# Reading a minibinder's interface with a chorismate pyruvate-lyase

The starting design is a 93-residue minibinder that lays its first and fourth helices against a probable chorismate pyruvate-lyase from Gammaproteobacteria. All structures and outcomes here come from computation, not experiment.

Target sequence: MSGHHTRLRWCNQKSCFSTELNAEIKSWLFDSGSLTARLLKHCSGTFSVKVLSVKRATPTPDEIKALKLKVRSQAIIRQVLLLCDGQPVVYARTIIPVSSLRGSLRGIVLLGNRSLGAVLFSDKNMQRKPMEITSLKVTHKFHAWTGCSSKEAIWGRRSIFILKNQELLVSEFFLPELLN

Starting design: SEKLARLLEAIFKVLERADDEGLIIGPYIKIPRDDYERILEEGARAADNPVVRRAMRILGDNIRGAEDGYVIPYDILDRIFMRALDEYLEMLE

Predicted starting complex, target first:
């Protein structure tokens, strides 16, 4: 019964010293540049985005806390896989508060299978708050979205992005296939 | 749900332009004639959806003619967009 209480524990970049993080994973986790741009160079063939879900829902409690939202606030929750040659290499989860949709950011919900990263990093006024790091375990409800059957820990990061004075939260989980 | 996506894009473009170009006058948003005609066209194409028919009725009830275009309360157009968006997201599930 206790497995239903599994939570992600997010730590800031300064306190995330772990011998479990090899240099390659650290390179992905702490890259402040565009993940999409890096994946375009990294994939030997075709980079693509597979949309898993886009729906209006209440974010998890820790997501609400990170965005400083009122309890039970609504958001558009977009979940995707980033694919190299059809293979999932990143699971991404984006929280767009409904309050952030009051303006130019409405277009984000109409992205379809286009890259959110391309939109964010094309705006020179975009700001990014310091990232946080976590380990995604097989028992956490996000794990099912990855499609991954590996028992290995899946490392993730998240950041709040500020675009046109509106905040959104982007979480990215780096799947084992990325490192092959 | 491509028809509904096109309607959403047409409405989004009006809201985005108004925010970026200052086409908001008090509680009202100005809609250029061509933009309004595009919304009507896309709404007609998606009119088999009851949510779209209601949204277009609300639009028609609140739109007002103005020199070289139209005006509507901003919050009404935003609500129309958000209701159409909810329907679009339901159809994707």
């Amino acid at each position: 019964m206790s497995g239903h209480h599994t939570r992600l524990r997010w730590c800031n970049q300064k306190s995330c010293f772990s011998t479990e993080l090899n240099a390659e994973i650290k390179s992905w986790l702490f890259d402040s540049g565009s993940l999409t741009a890096r994946l375009l160079k990294h994939c030997s063939g075709t980079f693509s985005v597979k949309v898993l879900s886009v729906k209006r829902a209440t974010p998890t409690p820790d997501e609400i806390k990170a965005l400083k939202l009122k309890v039970r606030s609504q958001a558009i929750i977009r979940q995707v896989l980033l694919l190299c040659d059809g293979q999932p290499v990143v699971y991404a989860r984006t929280i767009i508060p409904v309050s952030s949709l009051r303006g130019s950011l409405r277009g984000i919900v109409l992205l379809g299978n286009r890259s959110l990263g391309a939109v964010l990093f094309s705006d020179k006024n975009m700001q990014r708050k310091p990232m946080e790091i976590t380990s995604l375990k097989v028992t956490h409800k996000f794990h099912a979205w990855t499609g991954c059957s590996s028992k290995e820990a899946i490392w993730g990061r998240r950041s709040i992005f500020i675009l046109k004075n509106q905040e959104l939260l982007v979480s990215e989980f780096f799947l084992p296939e990325l490192l092959n | 749900s491509e028809k509904l996506a096109r309607l959403l894009e047409a409405i989004f473009k009006v809201l985005e332009r108004a925010d970026d170009e200052g086409l908001i006058i008090g509680p009202y948003i100005k809609i250029p004639r061509d933009d309004y005609e595009r919304i009507l066209e896309e709404g007609a194409r998606a009119a088999d959806n009851p949510v779209v028919r209601r949204a277009m009725r609300i639009l028609g009830d609140n739109i007002r003619g103005a020199e070289d275009g139209y005006v509507i309360p901003y919050d009404i157009l935003d609500r129309i967009f958000m209701r159409a968006l909810d329907e679009y997201l339901e159809m994707l599930e």

On the binder's first helix, Leu8, Phe12 and Leu15 cover a helical stretch of the target from Ser104 to Leu110. The fourth helix meets the same stretch through Asp78, Phe81 and Leu85, rests Met82 on target Leu101, and reaches the target's strands with Asp86 and Leu89. Each variant makes one or more swaps in the running best, initially this design.

## Along the fourth helix

Binder Phe81 lies against target Arg106, while Tyr74 and Tyr88 graze target Arg106 and Leu110, respectively. Could Y74L + F81Y + Y88I cost the binder some of its predicted grip?

Yes, the modelled grip loosens, and the start remains the running best. No reliable pose emerges, and the three swaps' effects cannot be separated.

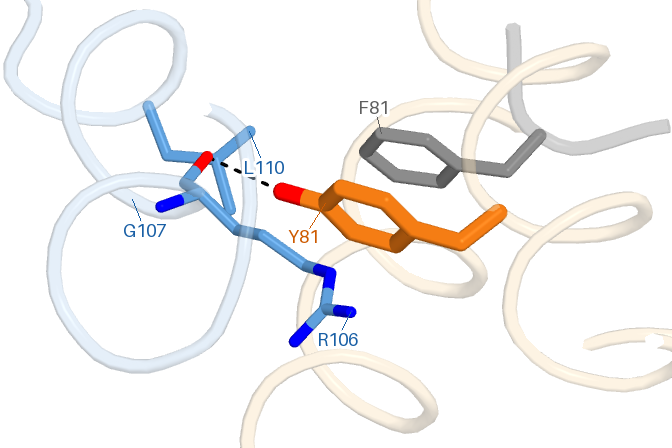
F81Y near target Arg106, Gly107 and Leu110, with the old side chain gray, the new one orange and target residues blue. Here and below, any dashes link polar atoms that lie close in one sampled model; the text follows the consensus of the predictions, so the two can differ.

The binder's last residue, Glu93, brushes target Lys55. What does E93L do to predicted binding?

It weakens it. The new contacts are uncertain, but a greasy leucine may be poorly suited to a chain end beside a charged lysine.

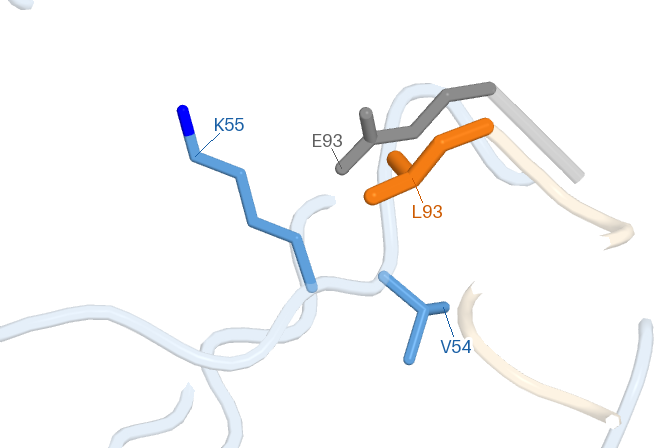
E93L beside target Val54 and Lys55.

Binder Leu89 rests on Val54 and Lys55 in a target strand. Does L89D reduce modelled binding?

Yes, sharply, leaving no dependable pose. Although aspartate could in principle pair with lysine, it probably sacrifices nonpolar packing and puts a charge against the valine.

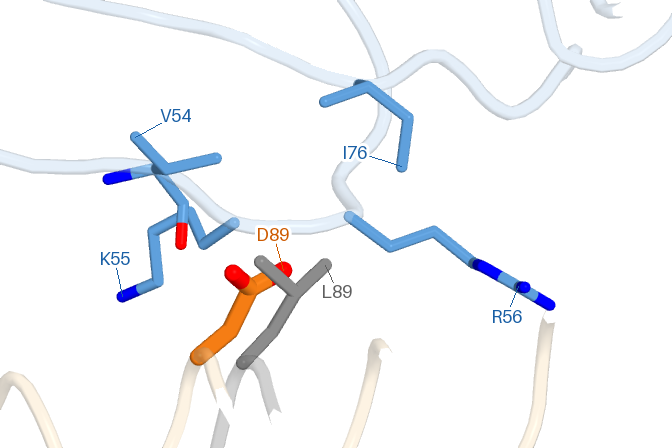
L89D with target Val54, Lys55, Arg56 and Ile76.

Binder Leu8 touches target Leu110, Asp78 forms a salt bridge with target Arg106, and Leu85 meets target Val109. By your best estimate, does L8Y + D78W + L85Y strengthen, weaken or preserve binding?

It greatly weakens it, by the computed estimate. The binder cannot be placed reliably, but tryptophan cannot make the salt bridge, and three larger side chains may crowd the interface.

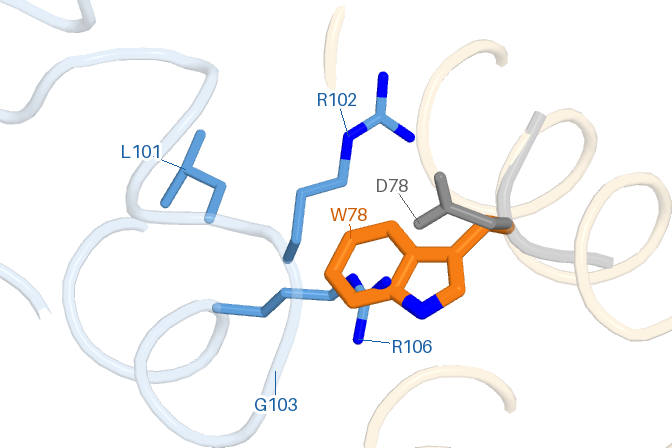
D78W, with the variant laid onto the earlier design's pose, near target Leu101, Arg102, Gly103 and Arg106.

## Where the first helix meets the target

Binder Phe12 covers target Ser104, Arg106 and Gly107. If the binder carried F12Y, would its predicted binding get stronger?

No, it would stay about the same, and the swap is not kept. Tyr12 meets target Gly103, Arg106 and Gly107, while binder Glu16 gains a contact with Gly103 and a hydrogen bond to Ser104. Extra contacts need not add up to a better design.

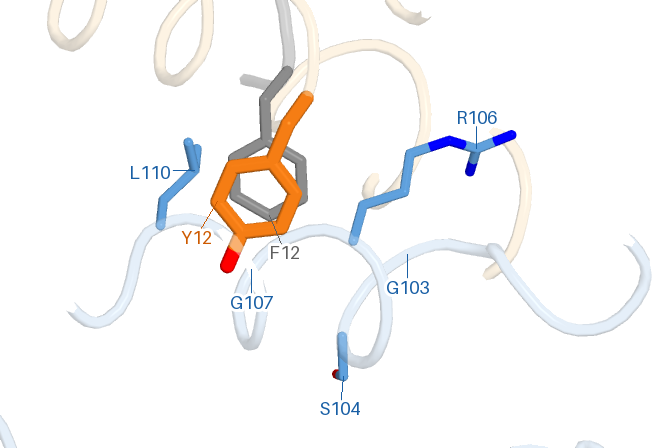
F12Y among target Gly103, Ser104, Arg106 and Gly107.

One turn along, binder Leu15 leans on target Arg106. Could L15F loosen the modelled grip?

No, the predicted grip tightens, and this variant becomes the running best. Phe15 keeps the arginine contact and also reaches target Gly103. Its broad ring probably covers this surface more fully than leucine does.

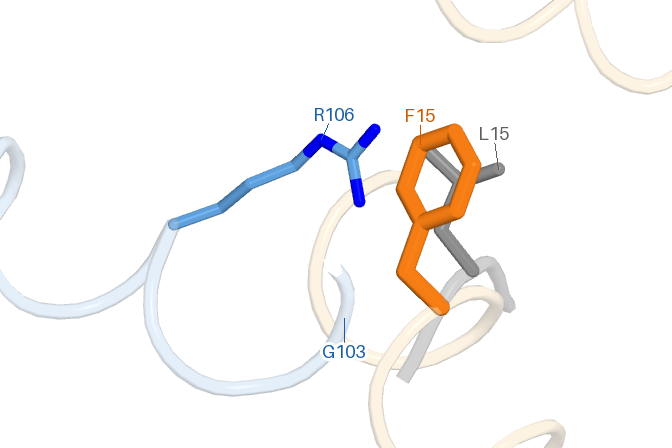
L15F beside target Gly103 and Arg106.

Binder Phe12 still covers target Ser104, Arg106 and Gly107, while Leu85 sits on target Val109 and Asp86 pairs with target Arg56. What does F12H + L85W + D86Q do to computed binding?

It weakens it severely, and no trustworthy pose results. Glutamine lacks the charge for a salt bridge and tryptophan may be too bulky, though this variant cannot assign the blame.

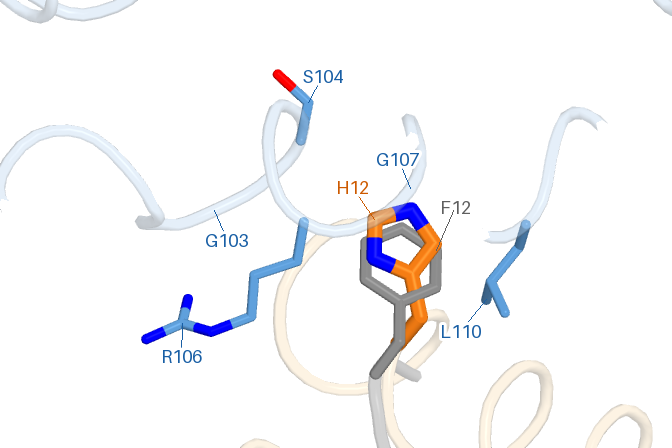
F12H near target Gly103, Ser104, Arg106 and Gly107.

Now take the histidine alone, replacing the same Phe12 ring. Does F12H reduce predicted binding?

No, binding holds in the model, and the running best is unchanged. His12 keeps the same target partners, and binder Tyr88 settles against target Leu110. The preceding loss therefore probably involves L85W, D86Q or both.

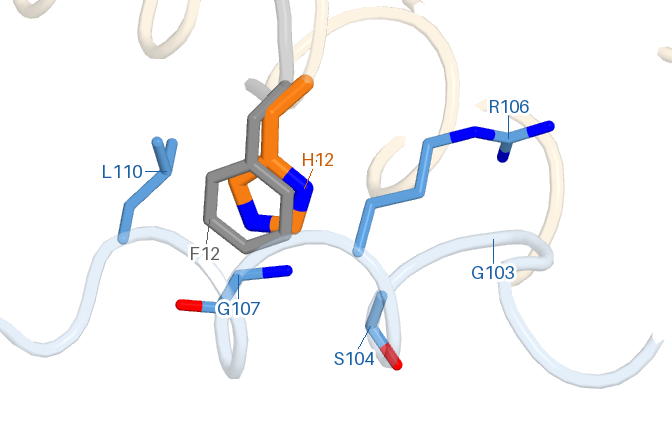
F12H with target Ser104, Arg106, Gly107 and Leu110.

## The binder's tail and the middle of its fourth helix

In the running best, binder Glu93 lies against target Lys55. Would you estimate that E93N strengthens, weakens or preserves binding?

It preserves it, by this prediction, and is not carried forward. Asn93 only skims target Ser53, Val54 and Lys55. Since asparagine is tolerated and leucine fares worse, polarity may matter more here than negative charge.

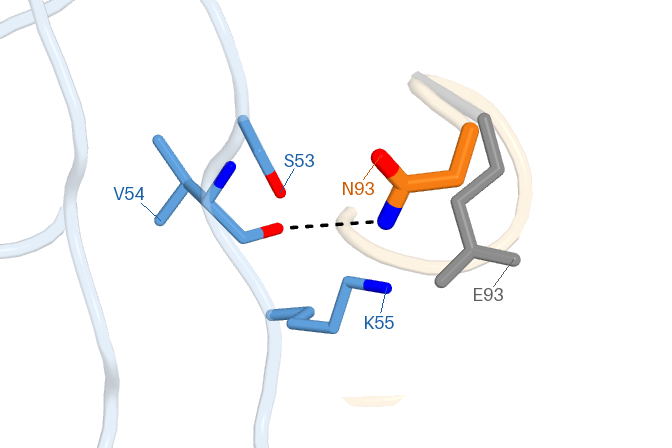
E93N beside target Ser53, Val54 and Lys55.

Binder Phe81 presses on target Arg106. If the binder carried F81W, would its modelled binding get stronger?

Yes, it would, and F81W joins L15F in the running best. Trp81 touches target Val109 as well as Arg106, suggesting that its larger ring system bridges the arginine and the neighbouring hydrophobic surface.

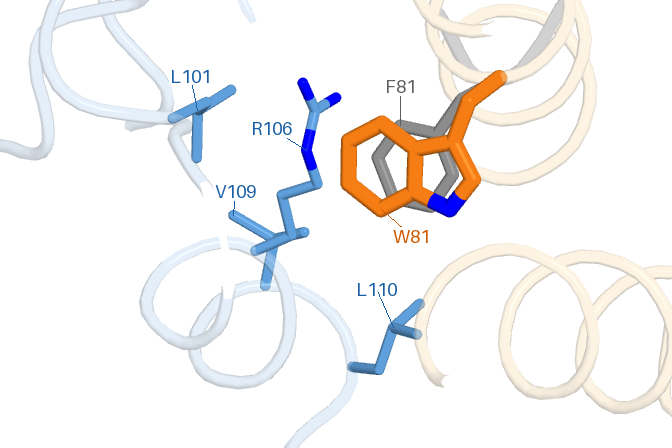
F81W among target Leu101, Arg106, Val109 and Leu110.

With binder Trp81 now spanning target Arg106 and Val109, could W81Y cost some of the predicted grip?

Yes, the modelled grip loosens greatly, so tryptophan stays. Tyr81 remains against Arg106 and hydrogen-bonds to its backbone, and binder Glu93 gains a salt bridge with target Lys55. However, position 81 loses touch with Val109, and the polar gains apparently cannot replace tryptophan's packing.

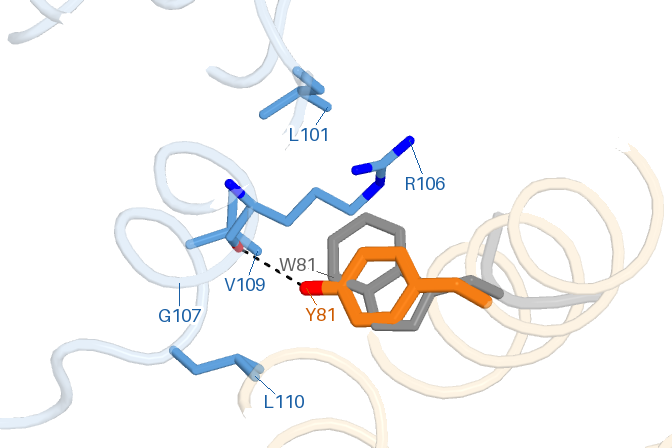
W81Y among target Leu101, Arg106, Gly107 and Val109.

## The target's loop and strands

Binder Phe12 sits over target Ser104, Arg106 and Gly107, Asp19 grazes target Gly103 and Ser104, and Leu89 rests on target Val54. What does F12M + D19N + L89V do to predicted binding?

It weakens it greatly. Met12 retains Arg106 and Gly107 but loses Ser104, Asn19 brushes target Arg102 through Ser104, and Val89 meets target Val54 and Lys55. These modest shifts do not explain so large a loss.

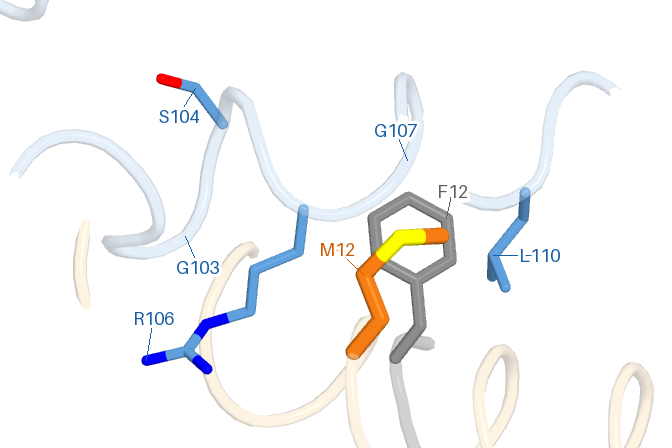
F12M near target Gly103, Ser104, Arg106 and Gly107.

Binder Phe12 and Leu89 start from those same contacts, and Asp20 just reaches target Lys164. Does F12G + D20N + L89F reduce computed binding?

No, it increases it, and all three swaps enter the running best. Phe89 spreads across target Val54, Lys55, Ile76 and Val109, whereas Gly12 only skims target Gly103 and Asn20 has no lasting contact. Binder Glu16, Asp19 and Trp81 settle onto target Ser104, Gly103 and Leu101, respectively, as binder Met82 leaves Leu101.

Phe89 may fill a hydrophobic patch between the target's strands and helix, while removing the ring at position 12 may let the binder sit differently. No variant isolates either effect.

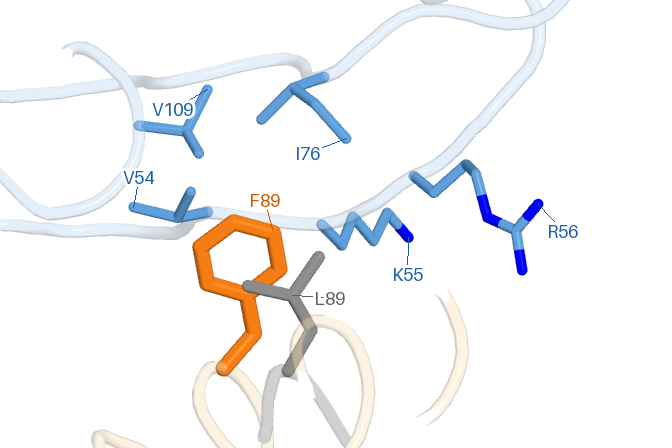
L89F with target Val54, Lys55, Arg56, Ile76 and Val109.

## Around the target's helix

Binder Leu8 and Leu85 contact target Leu110 and Val109, respectively, and Asp78 pairs with target Arg106. What is your estimate: does L8M + D78Y + L85F strengthen, weaken or preserve binding?

It weakens it substantially, by the computed estimate, and yields no credible pose. Losing the salt bridge is a plausible cause, as in the variant containing D78W, but both variants also replace the same two leucines.

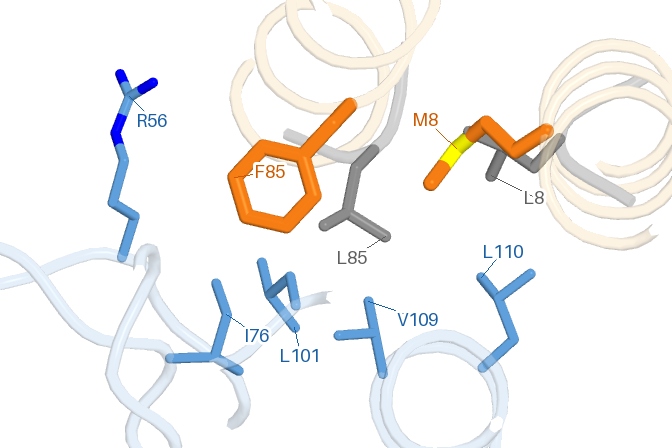
L85F and L8M with target Arg56, Ile76, Leu101, Val109 and Leu110.

Binder Leu8 meets target Leu110, Asp19 hydrogen-bonds to the backbone of target Gly103, and Trp81 covers target Leu101, Arg106 and Val109. If the binder carried L8T + D19P + W81Y, would predicted binding get stronger?

No, it would weaken sharply instead, with the pose left uncertain. W81Y is already costly alone. Proline may also distort the first helix, and threonine offers less nonpolar surface than leucine.

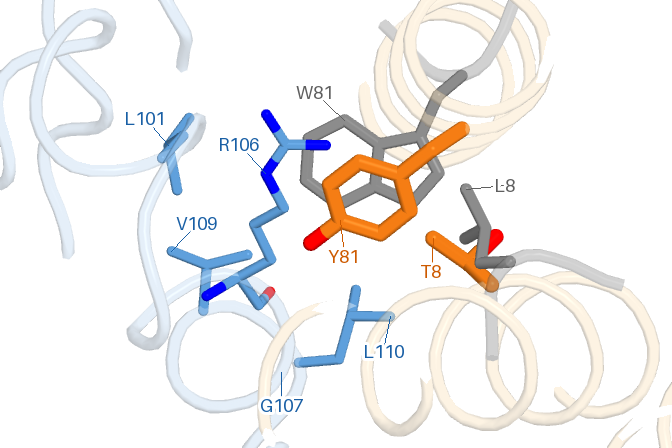
W81Y and L8T near target Leu101, Arg106, Val109 and Leu110.

Binder Glu16 lies against target Ser104. Could E16Y cost the binder some of its modelled grip?

Yes, the predicted grip loosens, so glutamate stays. Tyr16 still touches Ser104, but binder Asp19 no longer nestles against target Gly103. The bulky ring may disturb its neighbour's fit.

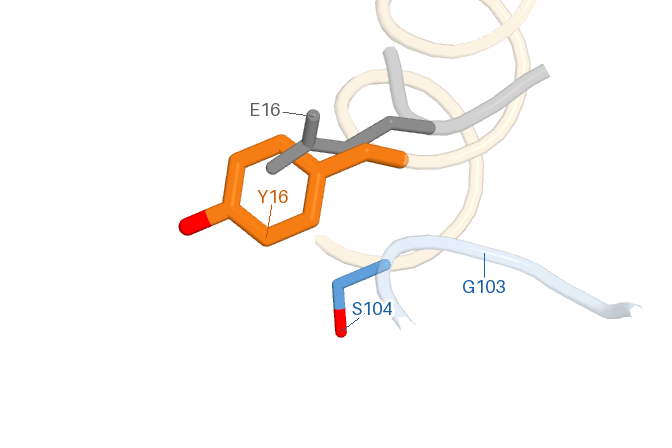
E16Y beside target Gly103 and Ser104.

Binder Trp81 lies across target Leu101, Arg106 and Val109. What does W81D do to computed binding?

It weakens it drastically, and the binder has no reliable placement. Any attraction to the arginine is probably outweighed by losing the ring and setting a charge beside two hydrophobic residues.

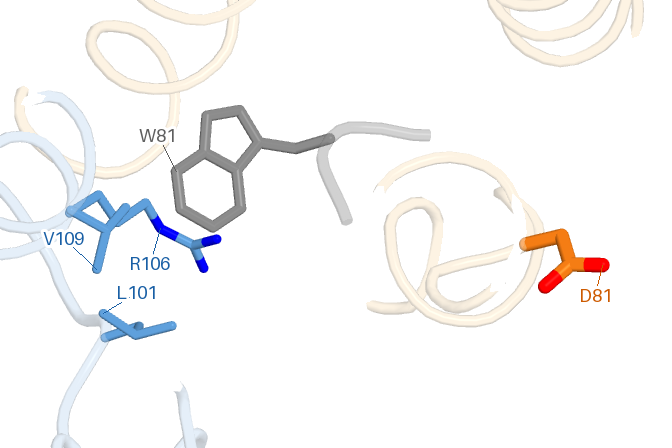
W81D, with the variant laid onto the earlier design's pose, near target Leu101, Arg106 and Val109.

## The whole interface

The best design overall carries F12G + L15F + D20N + F81W + L89F. It is predicted to bind far better than the start, and its interface is modelled with confidence.

Final design: SEKLARLLEAIGKVFERADNEGLIIGPYIKIPRDDYERILEEGARAADNPVVRRAMRILGDNIRGAEDGYVIPYDILDRIWMRALDEYFEMLE

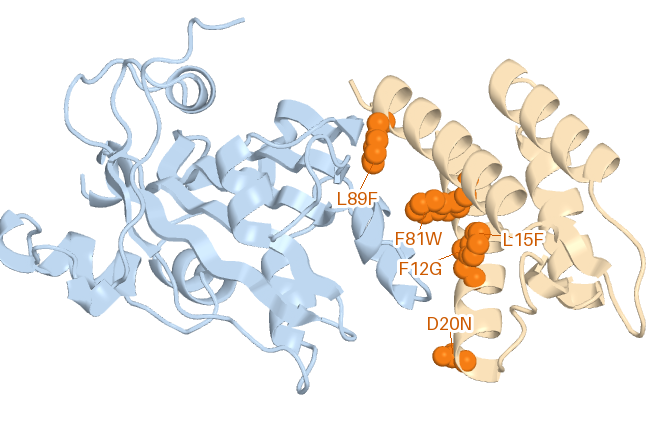
The final complex, with the target pale blue, the binder pale orange and side chains that differ from the start as orange spheres.

The predictions favor broad aromatic side chains on the binder: phenylalanine at 15 against target Arg106, and tryptophan at 81 across target Leu101, Arg106 and Val109. Single swaps support both. Phenylalanine at 89 links the target's strands and helix, though its support comes only in combination with Gly12 and Asn20.

Around these, the favored design keeps Leu8 and Tyr88 on target Leu110, Leu85 on target Val109, and Met82 on target Arg56 and Val98. Binder Asp78 and Asp86 form salt bridges with target Arg106 and Arg56, and Tyr74 hydrogen-bonds to Arg106. At the edge, binder Glu16 meets target Ser104 and Asp19 hydrogen-bonds to the backbone of target Gly103. Binder position 12 accepts several residues, and 93 accepts either glutamate or asparagine.

The predictions argue against aspartate at binder positions 81 or 89, tyrosine at 16 or 81, and leucine at 93. They also disfavor combinations that remove the salt bridge at 78 or 86 while enlarging Leu85. Above all, they favor covering the target's Arg106 and nearby hydrophobic surface with well-fitted rings while keeping both interface arginines paired with acids.